Scientist: The target is the FolC bifunctional protein from Blattabacterium sp., and the site spans helices, a strand and nearby loops. The binder is a nanobody, numbered sequentially.

Target: MVNKQLKKESYEKLHLVLGFVREKKVDKLLKHFPVESFYYFCQPNIDRKYSIYDLIILINKLFKNRDRINFYPSVIKAFLYAKSKASKNDLILISGSTFVVSEILLYYKNFFLTFE

Starting binder: QVQLQESGGGLVQAGGSLRLSCAASGTISKDDLTGWYRQAPGKERELVAGISRSGTATYADSVKGRFTISRDNAKNTVYLQMNSLKPEDTAVYYCAVIRVGDGPGGESTYYWGQGTQVTVSS

Computed backbone of the complex, before any changes:
Amino acid sequence: MVNKQLKKESYEKLHLVLGFVREKKVDKLLKHFPVESFYYFCQPNIDRKYSIYDLIILINKLFKNRDRINFYPSVIKAFLYAKSKASKNDLILISGSTFVVSEILLYYKNFFLTFE
Amino acid sequence: QVQLQESGGGLVQAGGSLRLSCAASGTISKDDLTGWYRQAPGKERELVAGISRSGTATYADSVKGRFTISRDNAKNTVYLQMNSLKPEDTAVYYCAVIRVGDGPGGESTYYWGQGTQVTVSS
Repeated sequence: MVNKQLKKESYEKLHLVLGFVREKKVDKLLKHFPVESFYYFCQPNIDRKYSIYDLIILINKLFKNRDRINFYPSVIKAFLYAKSKASKNDLILISGSTFVVSEILLYYKNFFLTFE
Repeated sequence: QVQLQESGGGLVQAGGSLRLSCAASGTISKDDLTGWYRQAPGKERELVAGISRSGTATYADSVKGRFTISRDNAKNTVYLQMNSLKPEDTAVYYCAVIRVGDGPGGESTYYWGQGTQVTVSS
């Protein structure tokens, strides 16, 4: 499903910010994303997180070419790096867990409050 | 800084066993991940076995039940016991240490050894 949706989108490069909860079947989920994507793996700040320490080992088992894969201990670090690497015509997809999306939204809310 | 040195490689008959050792210079913390990778001619380097912070081992499907990874923190050493070796296991084997979030951009950093050759004859 995600792969079909991505094939419909017009973009040059795909940047994937991915963090998971502990129960997620990560290997099955990753089959739906293009192999040539740029991956920014992280862990959400919740007790049920799939720890980045365990995820690194799983991902290194699944991906032989590590050139497009990075691991971050926090959602915000992974997201900010994806933004910094993405060009005008690239797509950034935030997925794996709704907690990842929530952390990014909260970050922007707090950012505006700080500057006011 | 971590420097890694592999040993224990060599030539072995199919069905035989080898034990690889990886000695680390410098401190390996409890939070560092350790693992063994291999690279056969013409192929990309692949994970063979990894050991998590909690001590949980993960293996490539091709080596499950035959290889065992272990870590001796007192000796600052990681081991790979390889049993029932097959010609397909022939490769240069690399020890790795992974530090989470230690890179200049906040990414994780890999430290690699020089590699040790394992050759399995039929």

Colleague: The target's helices present Y53, I56, I57 and N60, and its strand runs from N70 to Y72. All structures and outcomes here are computed, not measured.

Scientist: The first trial makes G106N and S108I in CDR3. G106 grazes the target, while S108 hydrogen-bonds to target F71's backbone. What's the predicted binding outcome?

Colleague: A large reduction, with no reliable pose. Isoleucine lacks serine's hydroxyl, but either change could be responsible.

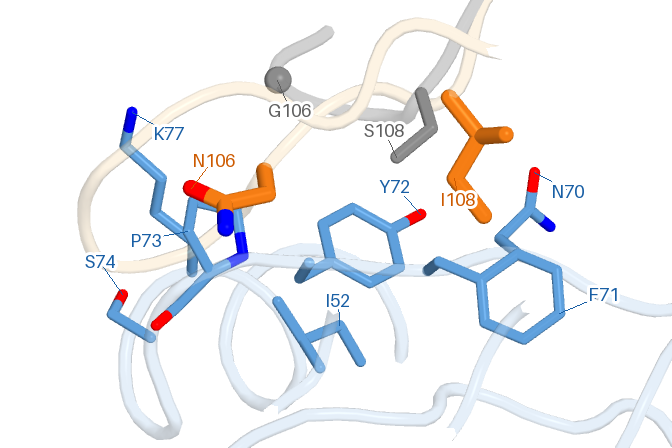
G106N and S108I near target N70 to P73, with old side chains gray, new ones orange and target residues blue. In every panel, a dashed line is a polar contact in that particular model; the text goes by what most predictions agree on, which may be fewer bonds.

Scientist: CDR2's S52 only brushes target D54 and I57. Say whether S52T should hurt or help binding.

Colleague: It's predicted to help, and becomes the reference. Threonine rests against target I57, probably because its extra methyl suits that hydrophobic side chain.

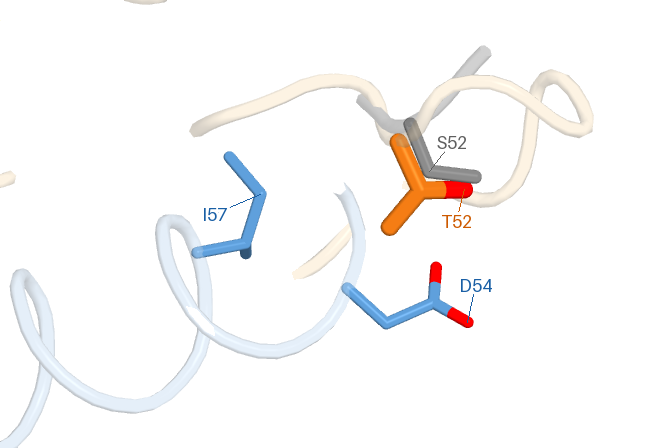
S52T beside target D54 and I57.

Scientist: I'm thinking about I98L in CDR3, where the isoleucine leans on target I56. Worth it?

Colleague: Probably not; binding is predicted to fall sharply, and no dependable pose emerges. The residues are isomers, so shape may matter here.

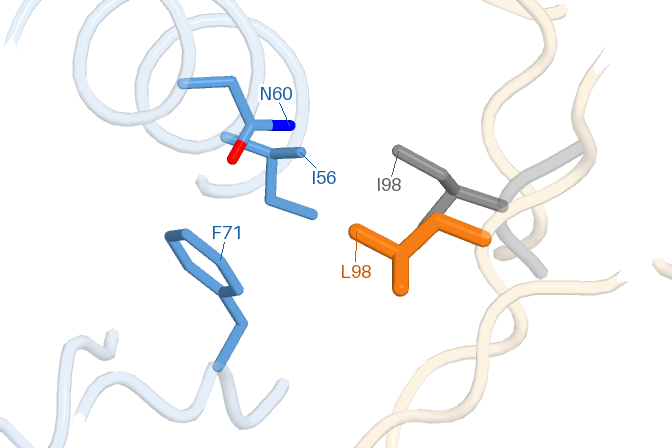
I98L near target I56, N60 and F71.

Scientist: CDR1's L33 contacts target Y53, I56 and I57, and CDR3's E107 lies against target Y72. What is expected of L33F with E107G?

Colleague: Probably improved binding, so both carry forward. F33 covers target I56 and I57, while G107 hardly touches anything. Binder V100 gains target F71 and Y72, and binder P104 reaches target Y81. The ring may suit the hydrophobic helix and glycine may let the loop settle, but the effects aren't separated.

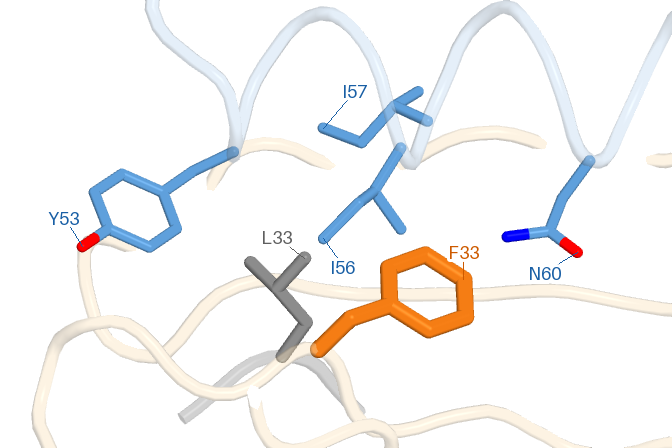
L33F against target Y53, I56 and I57.

Scientist: CDR2's Y59 skims target K61, and binder S108 now hydrogen-bonds to target N70 and F71. Would Y59W with S108F bind better or worse?

Colleague: Much worse than the reference, by prediction, with no credible pose. A phenyl ring may crowd the strand, though the tryptophan could also contribute.

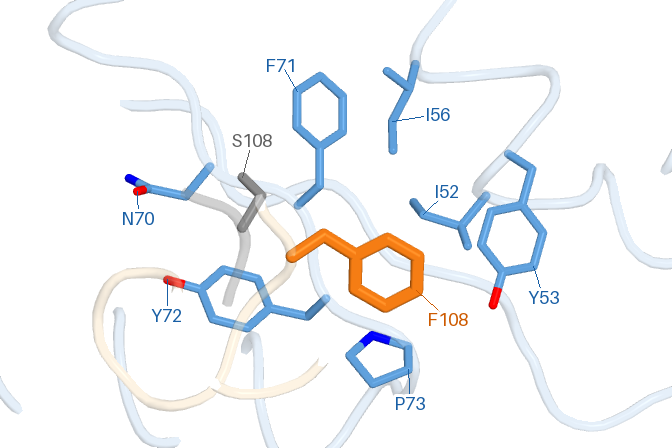
S108F near target I56, N70 and F71.

Scientist: In CDR2, A57 has no lasting contact and T58 touches target I57. What's the predicted outcome of A57T with T58A?

Colleague: An improvement, and both join the reference. Binder T57 still makes no steady contact, and A58 stays against target I57. Binder T52 gains target Y53, and framework E44 bonds to target N65's backbone. A smaller residue at 58 may allow a closer approach, though neither change is isolated.

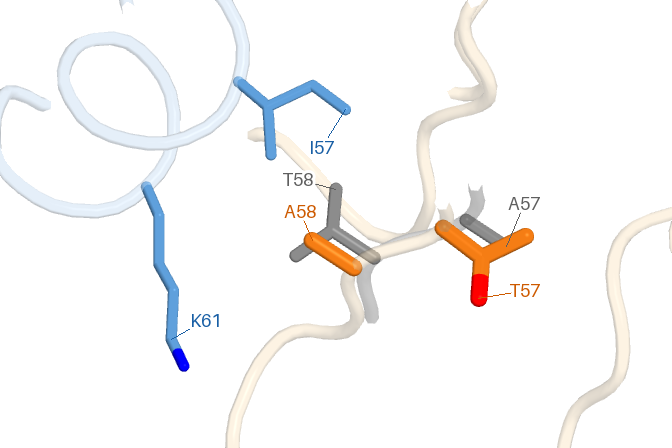
T58A and A57T near target I57 and K61.

Scientist: Binder I98 meets target I56, and V100 meets target Y53 and F71 to P73. Should I98G with V100I hurt or help?

Colleague: Neither, the predictions say, so the reference stays. G98 loses its contact, while I100 additionally reaches target I52 and I56, perhaps compensating.

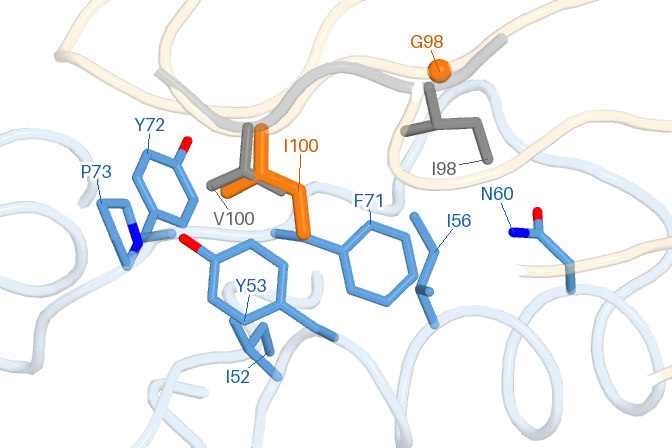
V100I and I98G near target I52, Y53, I56 and F71.

Scientist: What about S108T alone, where the binder's serine bonds to target N70 and F71? Worth it?

Colleague: Probably not; a steep fall in binding is predicted. Threonine keeps the backbone pairing with target F71 but loses the side-chain bond to it. Framework E46 also loses its salt bridge to target K64, so the added methyl may disturb how the binder sits.

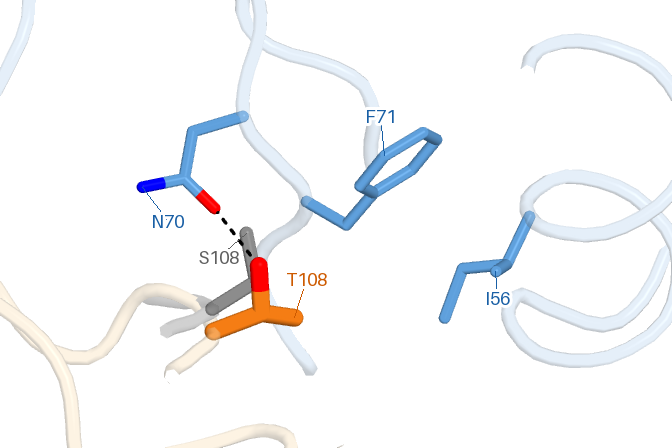
S108T beside target I56, N70 and F71.

Scientist: Now pair S108T, at that same strand contact, with D32S in CDR1, where the aspartate grazes target Y53. What's expected?

Colleague: Probably greatly diminished binding. S32 remains marginal. T108 bonds to target N70 and F71, but the backbone pairing with F71 goes, as does binder E46's salt bridge. D32S doesn't appear to rescue the threonine.

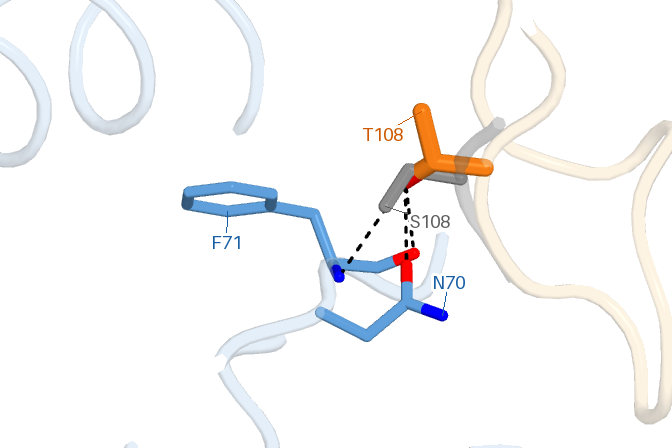
S108T beside target N70 and F71.

Scientist: CDR2's T56 brushes target D54 and I57, and binder G106 brushes target Y72, P73 and K77. Would T56S with G106I bind better or worse?

Colleague: Far worse, as modelled. S56 stays peripheral. I106 gains a backbone bond to target Y72, but binder I98 leaves target I56 and the E46 salt bridge breaks. Replacing the flexible glycine may reshape CDR3.

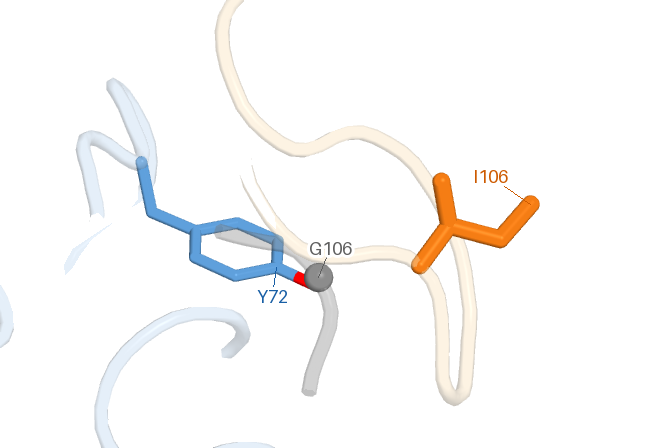
G106I near target Y72, with the old binder laid onto the new pose.

Scientist: Binder I98 sits against target I56, and P104 against target Y81. What's the predicted outcome of I98Y with P104E?

Colleague: A large reduction, without a trustworthy pose. Tyrosine may fit poorly, or the loop may need its rigid proline.

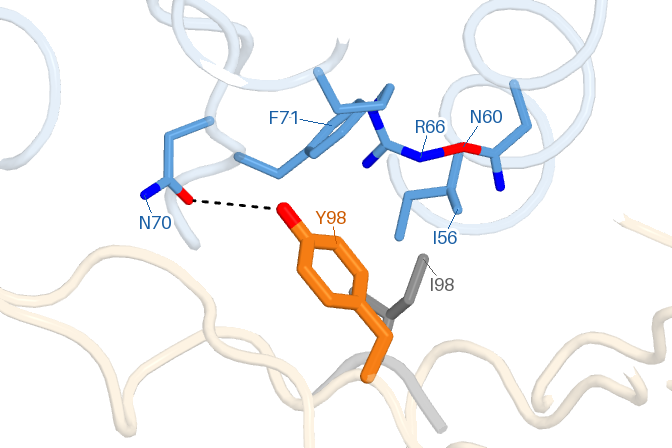
I98Y near target I56, N60, R66 and F71.

Scientist: Binder V100 contacts target Y53 and F71 to P73, and S108 bonds to target N70 and F71. Should V100L with S108T hurt or help?

Colleague: It's predicted to help, and both enter the reference. The pose shifts: L100 lies against target Y53, F71 and P73, while T108 bonds to target N70 and F71. Binder D31 gains target P73, F33 gains target Y53, and framework L47 gains target I56. Since S108T alone fares badly, leucine probably makes the difference, perhaps through a pose that accommodates threonine.

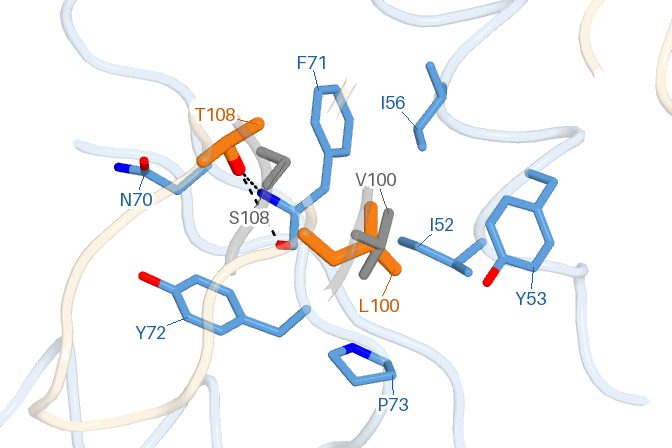
V100L and S108T near target Y53, N70, F71 and P73.

Scientist: Binder I98 now only grazes target I56. Is I98V worth it?

Colleague: Probably not; predicted binding drops heavily. V98 makes no steady contact, and binder D31, L47 and A58 lose target P73, I56 and Y53 respectively. So slight a contact hardly explains this; isoleucine may support the loop's shape.

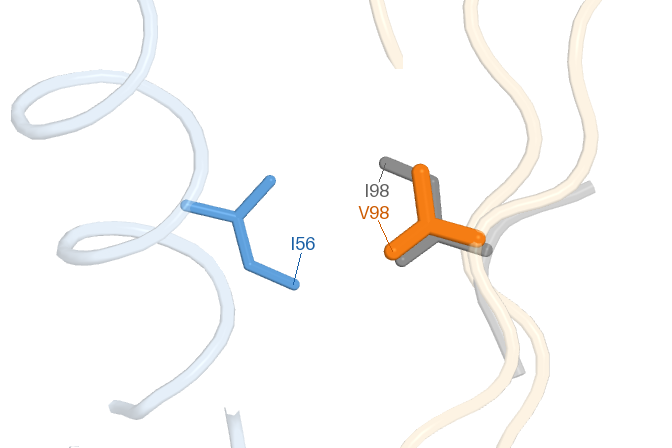
I98V near target I56.

Scientist: Binder G106 skims target Y72 and Y81, and T108 bonds to target N70 and F71. What's expected of G106Y with T108L?

Colleague: Probably much weaker binding, with no reliable pose. Lost flexibility at 106 or the missing hydroxyl at 108 could be responsible.

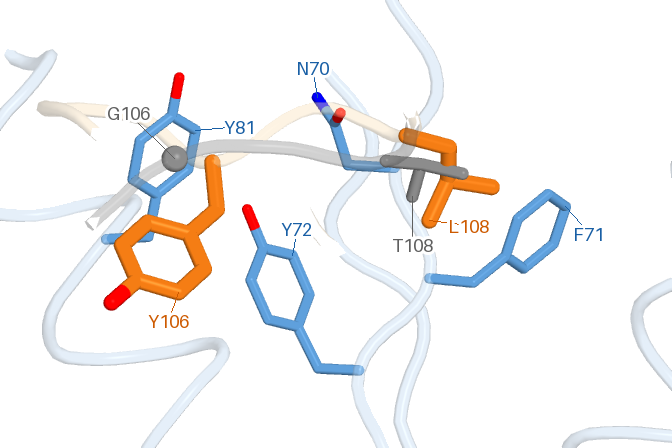
G106Y and T108L near target N70, F71, Y72 and Y81.

Scientist: Binder Y59 now brushes target I57. Would Y59E bind better or worse?

Colleague: Far worse than the reference, by prediction. Glutamate approaches target K61 without forming a salt bridge. The pose moves, and binder D31 loses its backbone bond to target Y53. Tyrosine may help position the binder, though its own contacts don't show how.

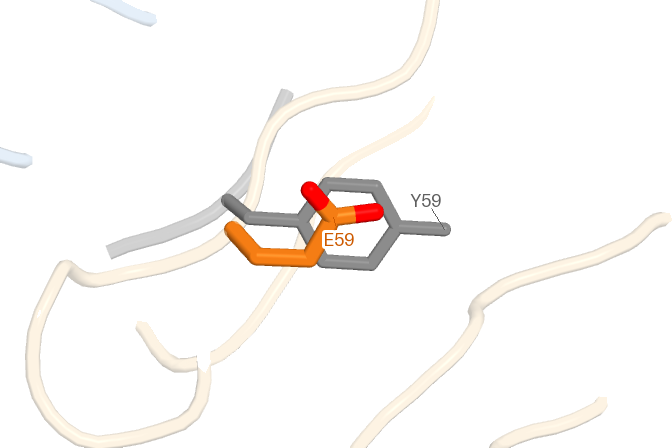
Y59E, with the old binder laid onto the new pose and no target residue close enough to draw.

Scientist: Binder F33 covers target Y53, I56 and I57, and A58 touches target Y53, D54 and I57. What's the predicted outcome of F33L with A58S?

Colleague: A large reduction. Both lose target Y53, and S58 also loses target D54. A smaller side chain at 33 and a polar one at 58 may each fit this largely hydrophobic patch less well.

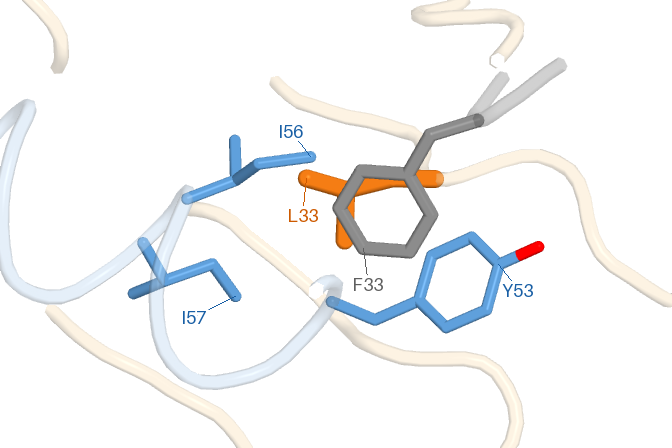
F33L against target Y53, I56 and I57.

Scientist: In CDR3, I98 grazes target I56, and Y110 grazes target N60, R66 and F71. Should I98F with Y110P hurt or help?

Colleague: It's predicted to hurt badly, leaving no dependable pose. The ring may not fit at 98, and proline may distort the loop's base.

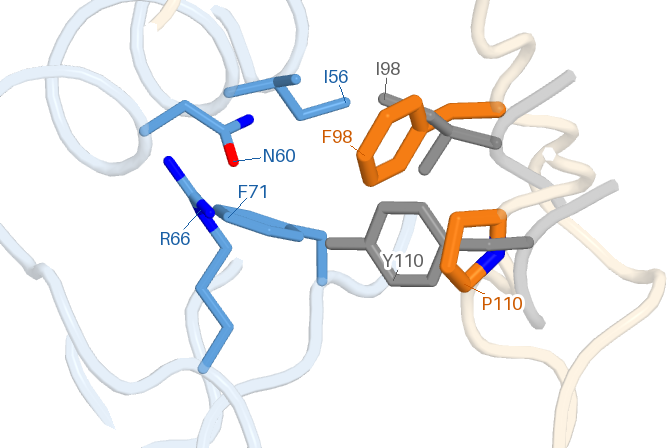
I98F and Y110P near target I56, N60, R66 and F71.

Scientist: Which design is best overall?

Colleague: The one combining L33F, S52T, A57T, T58A, V100L, E107G and S108T. Its modelled interface is confident, and it's predicted to bind far better than the start.

Final binder: QVQLQESGGGLVQAGGSLRLSCAASGTISKDDFTGWYRQAPGKERELVAGITRSGTTAYADSVKGRFTISRDNAKNTVYLQMNSLKPEDTAVYYCAVIRLGDGPGGGTTYYWGQGTQVTVSS

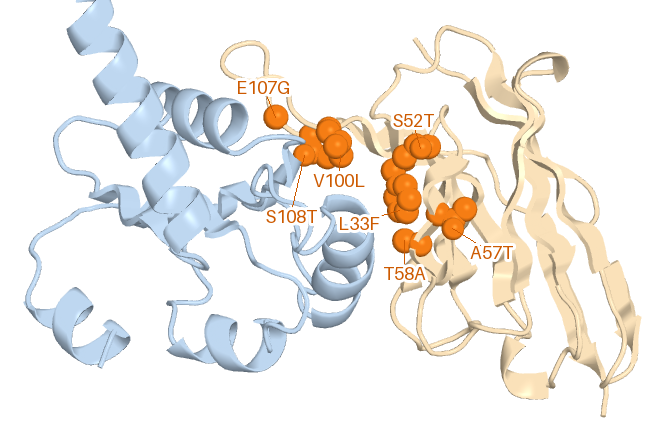
The final complex, with the target pale blue, the binder pale orange and changed side chains as orange spheres.

Scientist: So what does this target want from a binder?

Colleague: The predictions favor close, mostly nonpolar cover over target Y53, I56 and I57, supplied by the binder's aromatic F33, aliphatic L47 and compact T52 and A58. Binder L100 bridges target Y53, F71 and P73.

Along the target's strand, they favor hydrogen bonds, from binder G101's backbone and a small hydroxyl residue at 108: serine, or threonine when paired with L100. Around the edges, binder Y37 bonds to target N60, D102 forms a salt bridge with target K77, and P104 rests on target L80.

They also favor keeping the binder's I98, Y59 and G106, despite their light contacts. Replacing I98 is tolerated only as glycine alongside V100I. Avoid large hydrophobic residues at 108 and added bulk at 106, though those cautions come from paired changes.